The starting design is a helical minibinder of 93 residues, modelled against an HTH domain-containing protein from Sphingobium.

Starting design: HRRLRAIERLLDELDRRVRRVFADSEGSGEGPEAREAYVAFESFASKVRRLLGERERRDPATVLRELAELAADFRAKQRRRYRRYARAFFGLA

Target: MLNALFDRQQPMSVTELETHLRCTRRDLWAAIRHQHQLGNVRKDQPISLTASAHIAIAAGRLAGAMAVAA

Predicted complex (target, then binder):
Amino acid sequence: MLNALFDRQQPMSVTELETHLRCTRRDLWAAIRHQHQLGNVRKDQPISLTASAHIAIAAGRLAGAMAVAA
Amino acid sequence: HRRLRAIERLLDELDRRVRRVFADSEGSGEGPEAREAYVAFESFASKVRRLLGERERRDPATVLRELAELAADFRAKQRRRYRRYARAFFGLA
């Protein structure tokens, strides 16, 4: 879920996420509630990353690209 | 230099995106958490840019190895935050 939201660069509807992740709507809402509790996604639809989650994922992507060079 | 340019291009793209996200967040209740993440990213990016600036006068393999070490150091410092995201990005076992 978080990678899809990051790569899309725009909010995704529950339907779009459901199609992309190939999961049930029930499981998707459980994941959304969990990620909201962690501070990674906003409750409001369409579903979007929080600013801190967005920035942290970007840092992880950069670090990952650099780690492969070793 | 191809790998080093690829890392620089990725850094520039991510930096531009991070700056936009942070600027948009300043008027929201997310500001303090976003600022903490932004400061951490920019500190890391600044160190990366310094190493990339040395690529013209240094062995490329050595610069790449130091970048990998910098990434490892960054991940160690962000251990709790990375644990939350590691499954999403790195395929945490």
């Amino acid at each position: 879920m978080l990678n899809a939201l990051f790569d899309r660069q725009q909010p995704m509807s529950v339907t779009e996420l459901e199609t992309h992740l190939r999961c049930t709507r029930r499981d998707l809402w459980a994941a959304i509630r969990h990620q909201h509790q962690l501070g990674n996604v906003r409750k409001d639809q369409p579903i979007s990353l929080t600013a801190s989650a967005h920035i942290a994922i970007a840092a992880g992507r950069l670090a990952g690209a650099m780690a492969v060079a070793a | 230099h191809r790998r080093l340019r690829a890392i620089e291009r990725l850094l520039d793209e991510l930096d531009r995106r991070v700056r936009r996200v942070f600027a948009d967040s300043e008027g929201s209740g997310e500001g303090p958490e976003a600022r903490e993440a932004y400061v951490a990213f920019e500190s890391f990016a600044s160190k990366v840019r310094r190493l990339l600036g040395e690529r013209e006068r240094r062995d490329p393999a050595t610069v790449l190895r130091e970048l990998a070490e910098l990434a490892a150091d960054f991940r160690a410092k962000q251990r709790r935050r990375y644990r939350r995201y590691a499954r999403a990005f790195f395929g945490l076992a």

Three binder helices cradle the target helix running from A51 to A69. Binder L11, L14, V18, V21, F41 and F44 cover a nonpolar strip around target I55, A58 and L62, while several side chains surround target M66. Binder R17 hydrogen-bonds to target H54 and the F6 backbone, and binder E30 forms a salt bridge with target R42. All structures and effects on binding here are computed predictions, not measurements.

Each mutant carries replacements in the binder and is built on, and compared with, the best design so far.

Q: What is the likely effect of V21H/F41I/A68V?

A: A predicted loss in binding. Binder V21 lay against target A51, H54 and I55, binder F41 against target I55, A58 and A59, and binder A68 against target A70. The mutant cannot be placed reliably. A polar histidine or smaller isoleucine may fit this nonpolar strip poorly, but neither is tested alone.

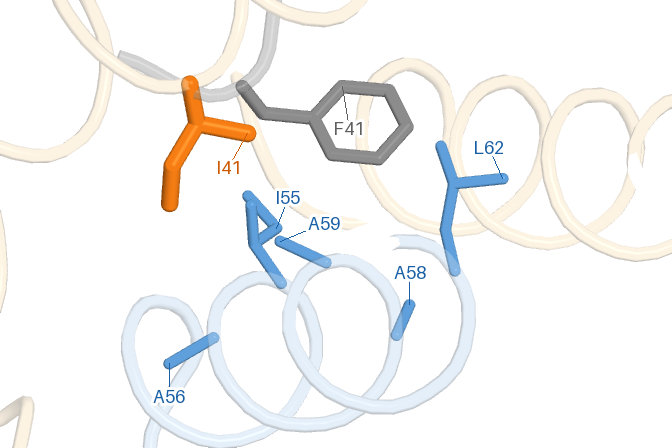
F41I beside target I55, A58 and A59, with the old side chain gray, the new one orange and target residues blue. Throughout, dashed lines are the polar contacts of just the one model drawn; some don't hold up in repeat predictions, and the text doesn't count them.

Q: Does L14F/L67M/R81Q weaken the interaction with the target?

A: No, the modelled interaction is essentially unaffected. Binder F14 keeps target A58 and trades L62 for F6 and R61. The methionine still meets target M66, the glutamine makes no lasting contact, and binder V21 loses target I55. Gains and losses may cancel.

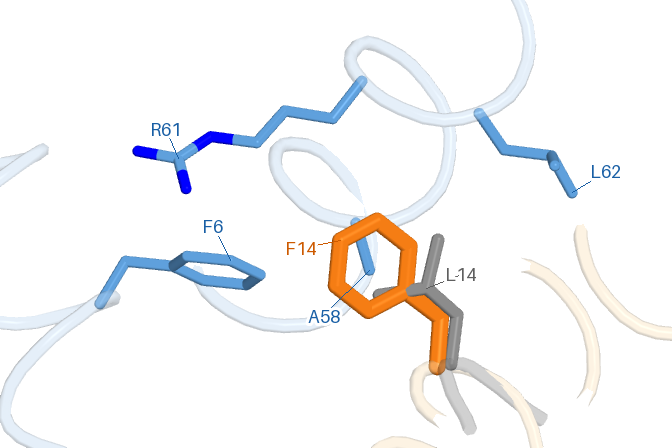
L14F among target F6, A58, R61 and L62.

Q: Is I7Y/L64F/L70A predicted to be the better binder?

A: No, it is predicted to be comparable. Binder Y7 keeps target M66 and adds a hydrogen bond to the target A65 backbone. Binder positions 64 and 70 let go of target A69 and M66, so this end of the interface seems to tolerate some rearrangement.

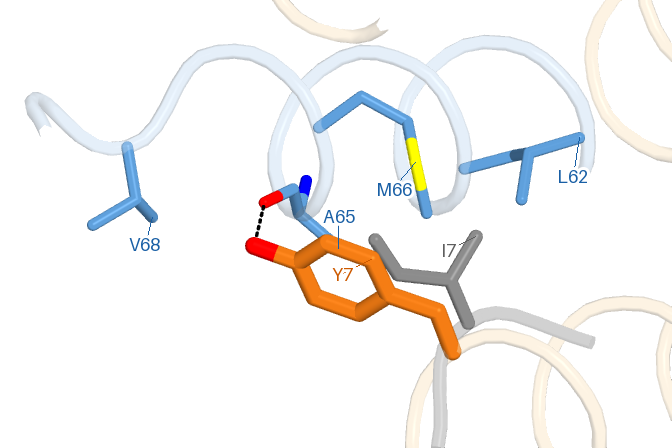
I7Y near target L62, A65, M66 and V68.

Q: What is I7F/V21D likely to do?

A: Binding is predicted to fall, and no dependable bound arrangement emerges. Since binder position 7 has accepted an aromatic ring, suspicion falls on the aspartate, which would put a charge where valine nestled against target A51, H54 and I55.

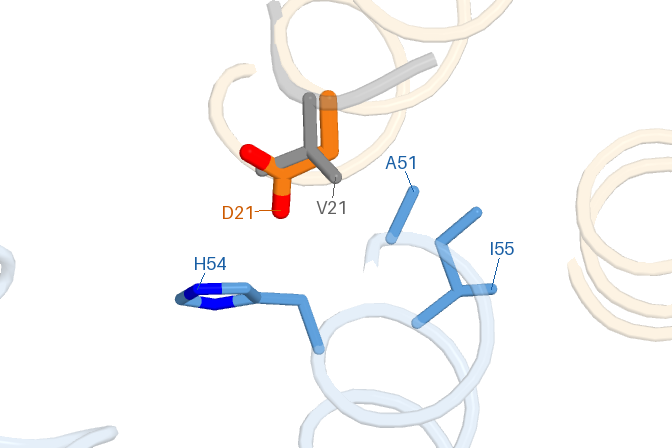
V21D facing target A51, H54 and I55.

Q: Does A37Y/F44Y weaken the interaction?

A: No, computed binding hardly changes. Binder Y37 keeps alanine's contacts with target S52 and I55 and adds A56. Binder Y44 covers target L62, A63 and M66 just as phenylalanine did. There appears to be room for both tyrosines, with no net benefit.

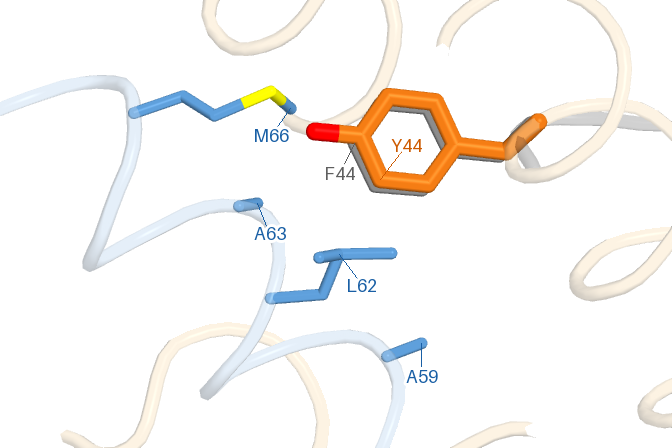
F44Y beside target A59, L62, A63 and M66.

Q: Is Y85L/A88L predicted to bind better?

A: No, the prediction is about the same. Binder A88 only grazed target L2, whereas leucine rests on target A53, A56 and I57. Meanwhile binder position 85 gives up target A56, possibly offsetting that gain.

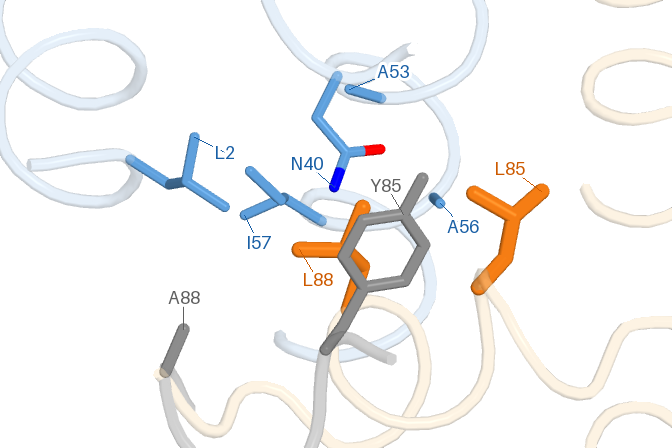
A88L and Y85L near target N40, A53, A56 and I57, with the old binder overlaid on the new pose.

Q: What is the likely effect of I7Y/R17T/E30K/V48K?

A: A large predicted loss, with no trustworthy model of the complex. E30K turns the acidic partner of target R42 into a like charge, V48K brings charge to nonpolar target M66, and R17T shortens the side chain that reached target F6, Q9 and H54. Any of these could contribute. The starting design remains the best design so far.

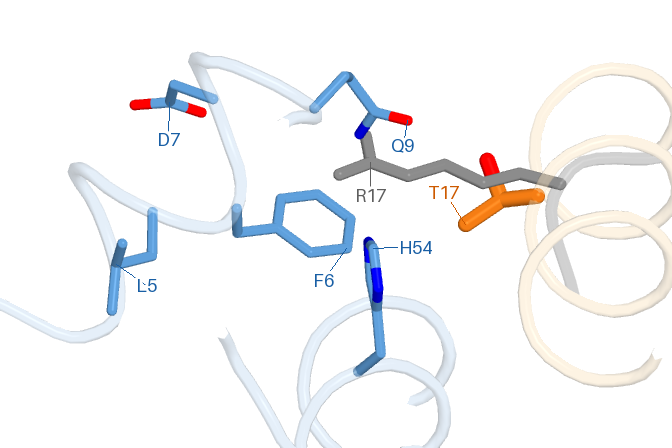
R17T near target F6, Q9 and H54.

Q: Does R17L/F44L weaken the interaction?

A: No, the interaction is predicted to tighten, and both replacements are carried forward. Binder L17 loses arginine's hydrogen bonds but still lies against target F6, Q9 and H54, perhaps covering them without the cost of partly burying a charge. Binder L44 retains only target L62, while binder L14 gains target R61 and binder A71 gains target A67. Either leucine could be responsible.

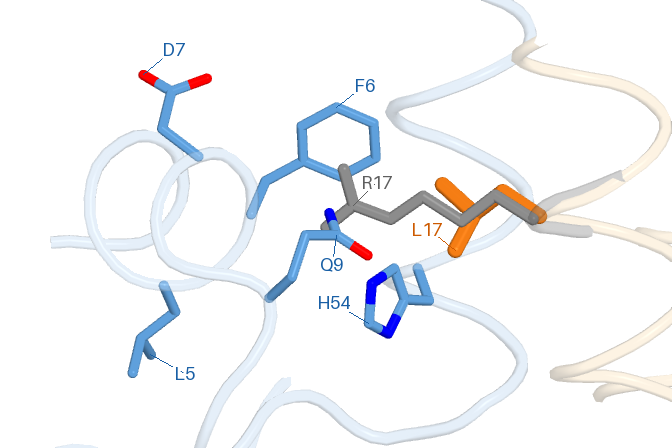
R17L near target F6, Q9 and H54.

Q: Is V18Y/E33L/F89L predicted to be the better binder?

A: No, it is predicted to be far worse, and its position on the target is uncertain. Binder V18 sat on target I55, binder F89 on target A56 and I57, and binder E33 just brushed target S52. Crowding by the bulky tyrosine is plausible but unproven.

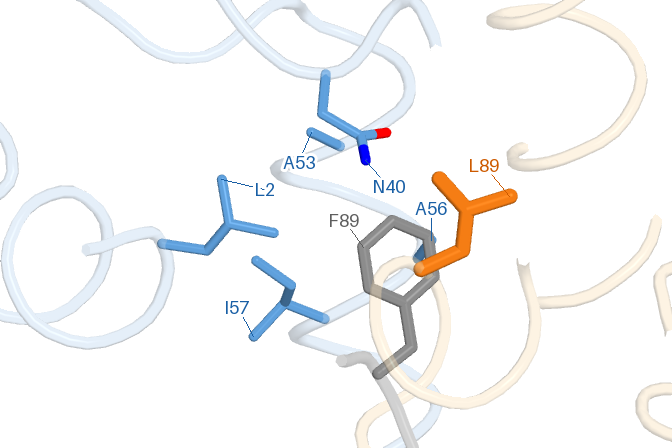
F89L beside target A53, A56 and I57.

Q: How is L10D/F89V likely to affect binding?

A: No real change is expected. Binder position 10 is peripheral before and after, so its aspartate can probably stay in water. Binder V89 keeps target A56 but not I57, and binder F41 gains target L62. A ring at position 89 thus seems dispensable.

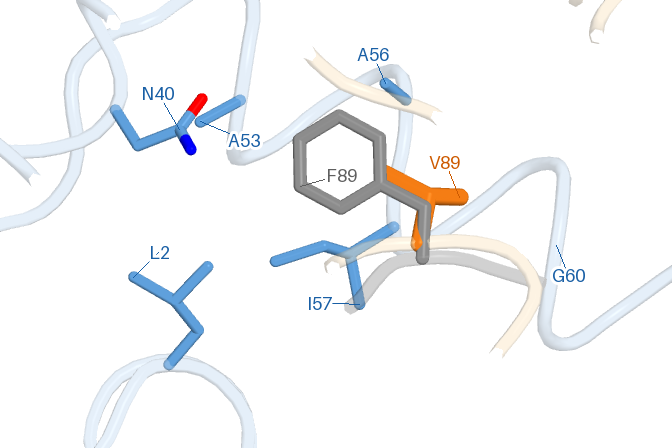
F89V beside target A53, A56, I57 and G60.

Q: Does E30Q/A71K/R75Q weaken the interaction?

A: Yes, the modelled interaction weakens. Binder Q30 still hydrogen-bonds to the target A51 backbone but loses target T50 and the R42 salt bridge. Binder K71 keeps alanine's contacts with target A63, M66 and A67 while bringing charge to them, and binder Q75 nearly leaves target A63. The missing salt bridge is one reasonable cause among several.

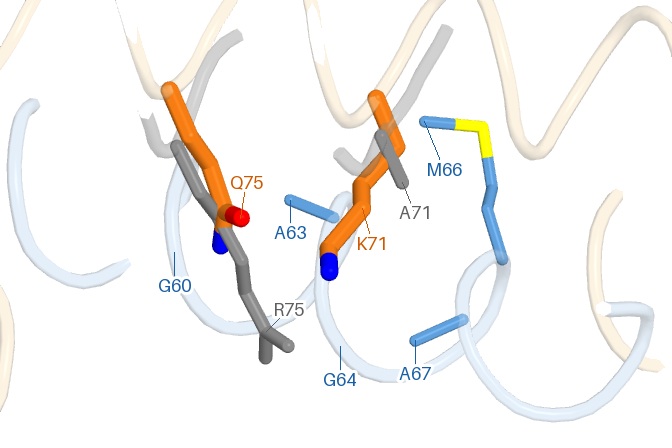
A71K and R75Q near target A63, M66 and A67.

Q: Is L44D/F74D predicted to bind better?

A: No, it is predicted to bind worse. Binder L44 covered target L62 and binder F74 covered target A59, and the aspartates keep neither contact. Short, charged side chains are costly to remove from water, and this nonpolar face probably offers nothing in return.

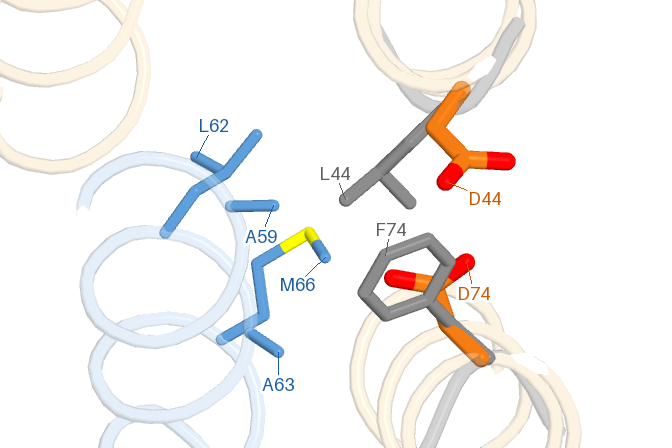
F74D and L44D facing target A59, L62, A63 and M66.

Q: What is the likely effect of H1S/R81E/A88L/F90M?

A: A large predicted gain, and all four replacements are kept. Binder L88 exchanges alanine's glancing contact with target L2 for a seat on target A53, A56 and I57. The other three positions have no persistent contact before or after. The added nonpolar packing is the visible candidate, yet the same leucine brought no gain alongside Y85L, so contacts alone do not explain the size of the effect.

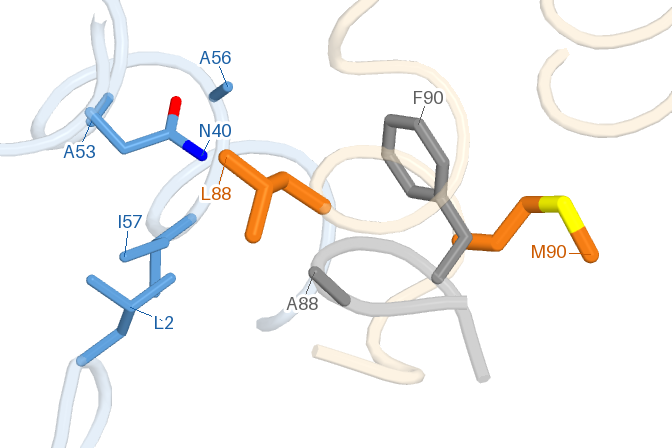
A88L and F90M with target L2, A53, A56 and I57, the old binder overlaid on the new pose.

Q: Does A23R/E36S/Y85N weaken the interaction?

A: No, it is predicted to tighten, making this the best design so far. Binder positions 23 and 36 have no stable target contact. Where tyrosine leaned on target A56, binder N85 only skims target N40, S52 and A56. Binder R84 now reaches target L38 and binder L70 regains target M66, though other contacts lapse. The loop may settle better with a smaller residue, but that replacement is not isolated.

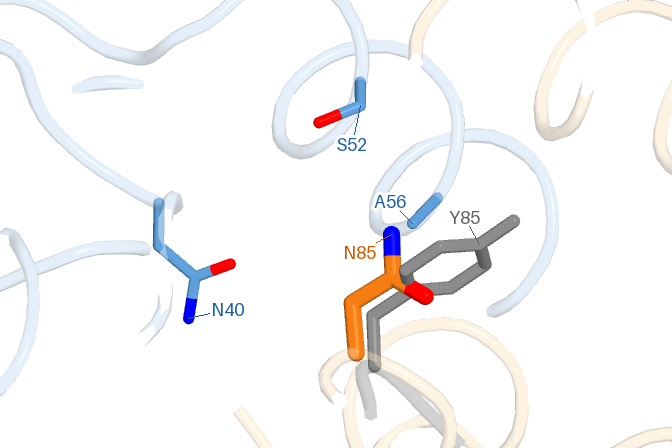
Y85N near target N40, S52 and A56.

Q: Is I7M/L67F predicted to be the better binder?

A: No, it is predicted to be comparable and is not kept. Both new side chains still meet target M66, and binder M7 adds target A65. Further contacts appear elsewhere, a reminder that touching more of the target need not improve predicted binding.

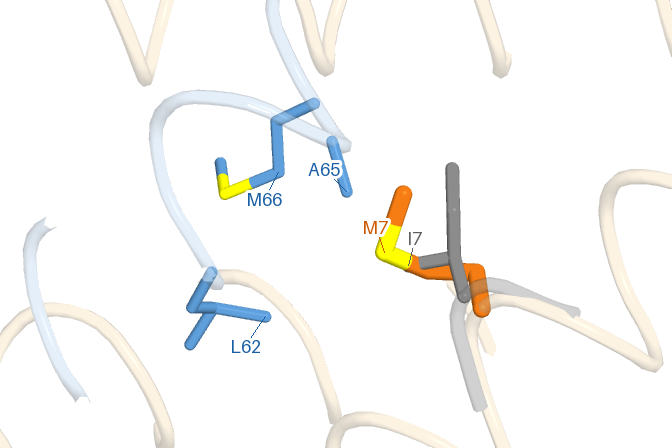
I7M beside target L62, A65 and M66.

Q: What is I7W/E30Y/A37I/A68L likely to do?

A: Predicted binding drops sharply, leaving no reliable pose to inspect. Tyrosine cannot reproduce the salt bridge from binder E30 to target R42. The other replacements add bulk near target I55 and the M66 end of the helix, so crowding may also contribute.

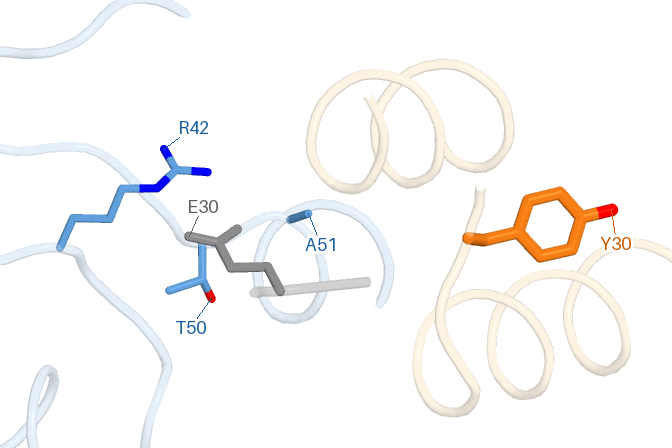
E30Y near target R42, T50 and A51, with the mutant overlaid on the earlier design's pose.

Q: Does Y38F/F41L/A71S/G91R weaken the interaction?

A: Yes, it is predicted to weaken. Binder position 38 stays marginal, while binder L41 keeps target A59 and swaps A58 for I55. Binder S71 adds a hydrogen bond to the target A63 backbone, but binder R91 sits close to the like-charged target R61. Repulsion or the loss of the ring at position 41 may outweigh that bond.

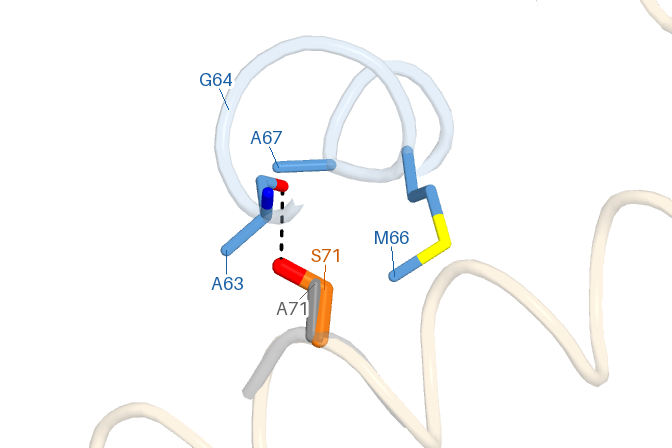
A71S beside target A63, G64, M66 and A67.

Q: Is F22V/A68L/R75S predicted to bind better?

A: No, it is predicted to bind worse. Binder positions 22 and 75 touch the target only lightly before and after. Binder L68 firms up alanine's faint contacts with target A67 and A70, but binder L70 loses target M66, binder A71 loses target A67, and binder R84 loses its hydrogen bond to target L38. The larger side chain may nudge its helix out of place.

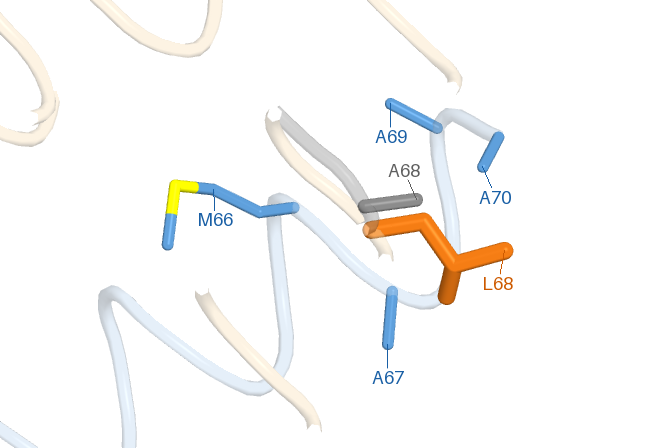
A68L near target M66, A67, A69 and A70.

The best design overall carries H1S/R17L/A23R/E36S/F44L/R81E/Y85N/A88L/F90M. It is predicted to bind far better than the start, with a confidently modelled interface.

Final design: SRRLRAIERLLDELDRLVRRVFRDSEGSGEGPEARSAYVAFESLASKVRRLLGERERRDPATVLRELAELAADFRAKQRREYRRNARLFMGLA

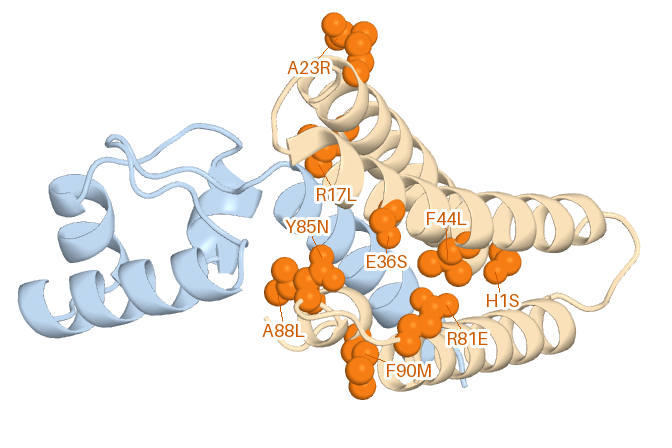
The final complex, with the target pale blue, the binder pale orange and side chains that differ from the start as orange spheres.

The predictions favor a continuous nonpolar cover for the target's last helix. Binder V18 and V21 sit on target I55, binder L14, F41 and F74 around target A58 and A59, and binder L11 and L44 on target L62. Binder I7, V48, L67, L70 and A71 surround target M66. Leucines at binder position 17, against target F6 and H54, and position 88, against target A53, A56 and I57, extend this cover, although each arrived with other replacements. The favored polar anchor is binder E30 paired with target R42, and every mutant lacking it fares worse.

Binder positions 7, 14, 67 and 89 tolerate other largely nonpolar side chains, and position 85 can be small and polar. As far as combined replacements can show, the predictions argue against charge at binder positions 21, 44, 48, 71 and 74, extra bulk at 18 and 68, a smaller side chain at 41, and positive charge near target R42 or R61.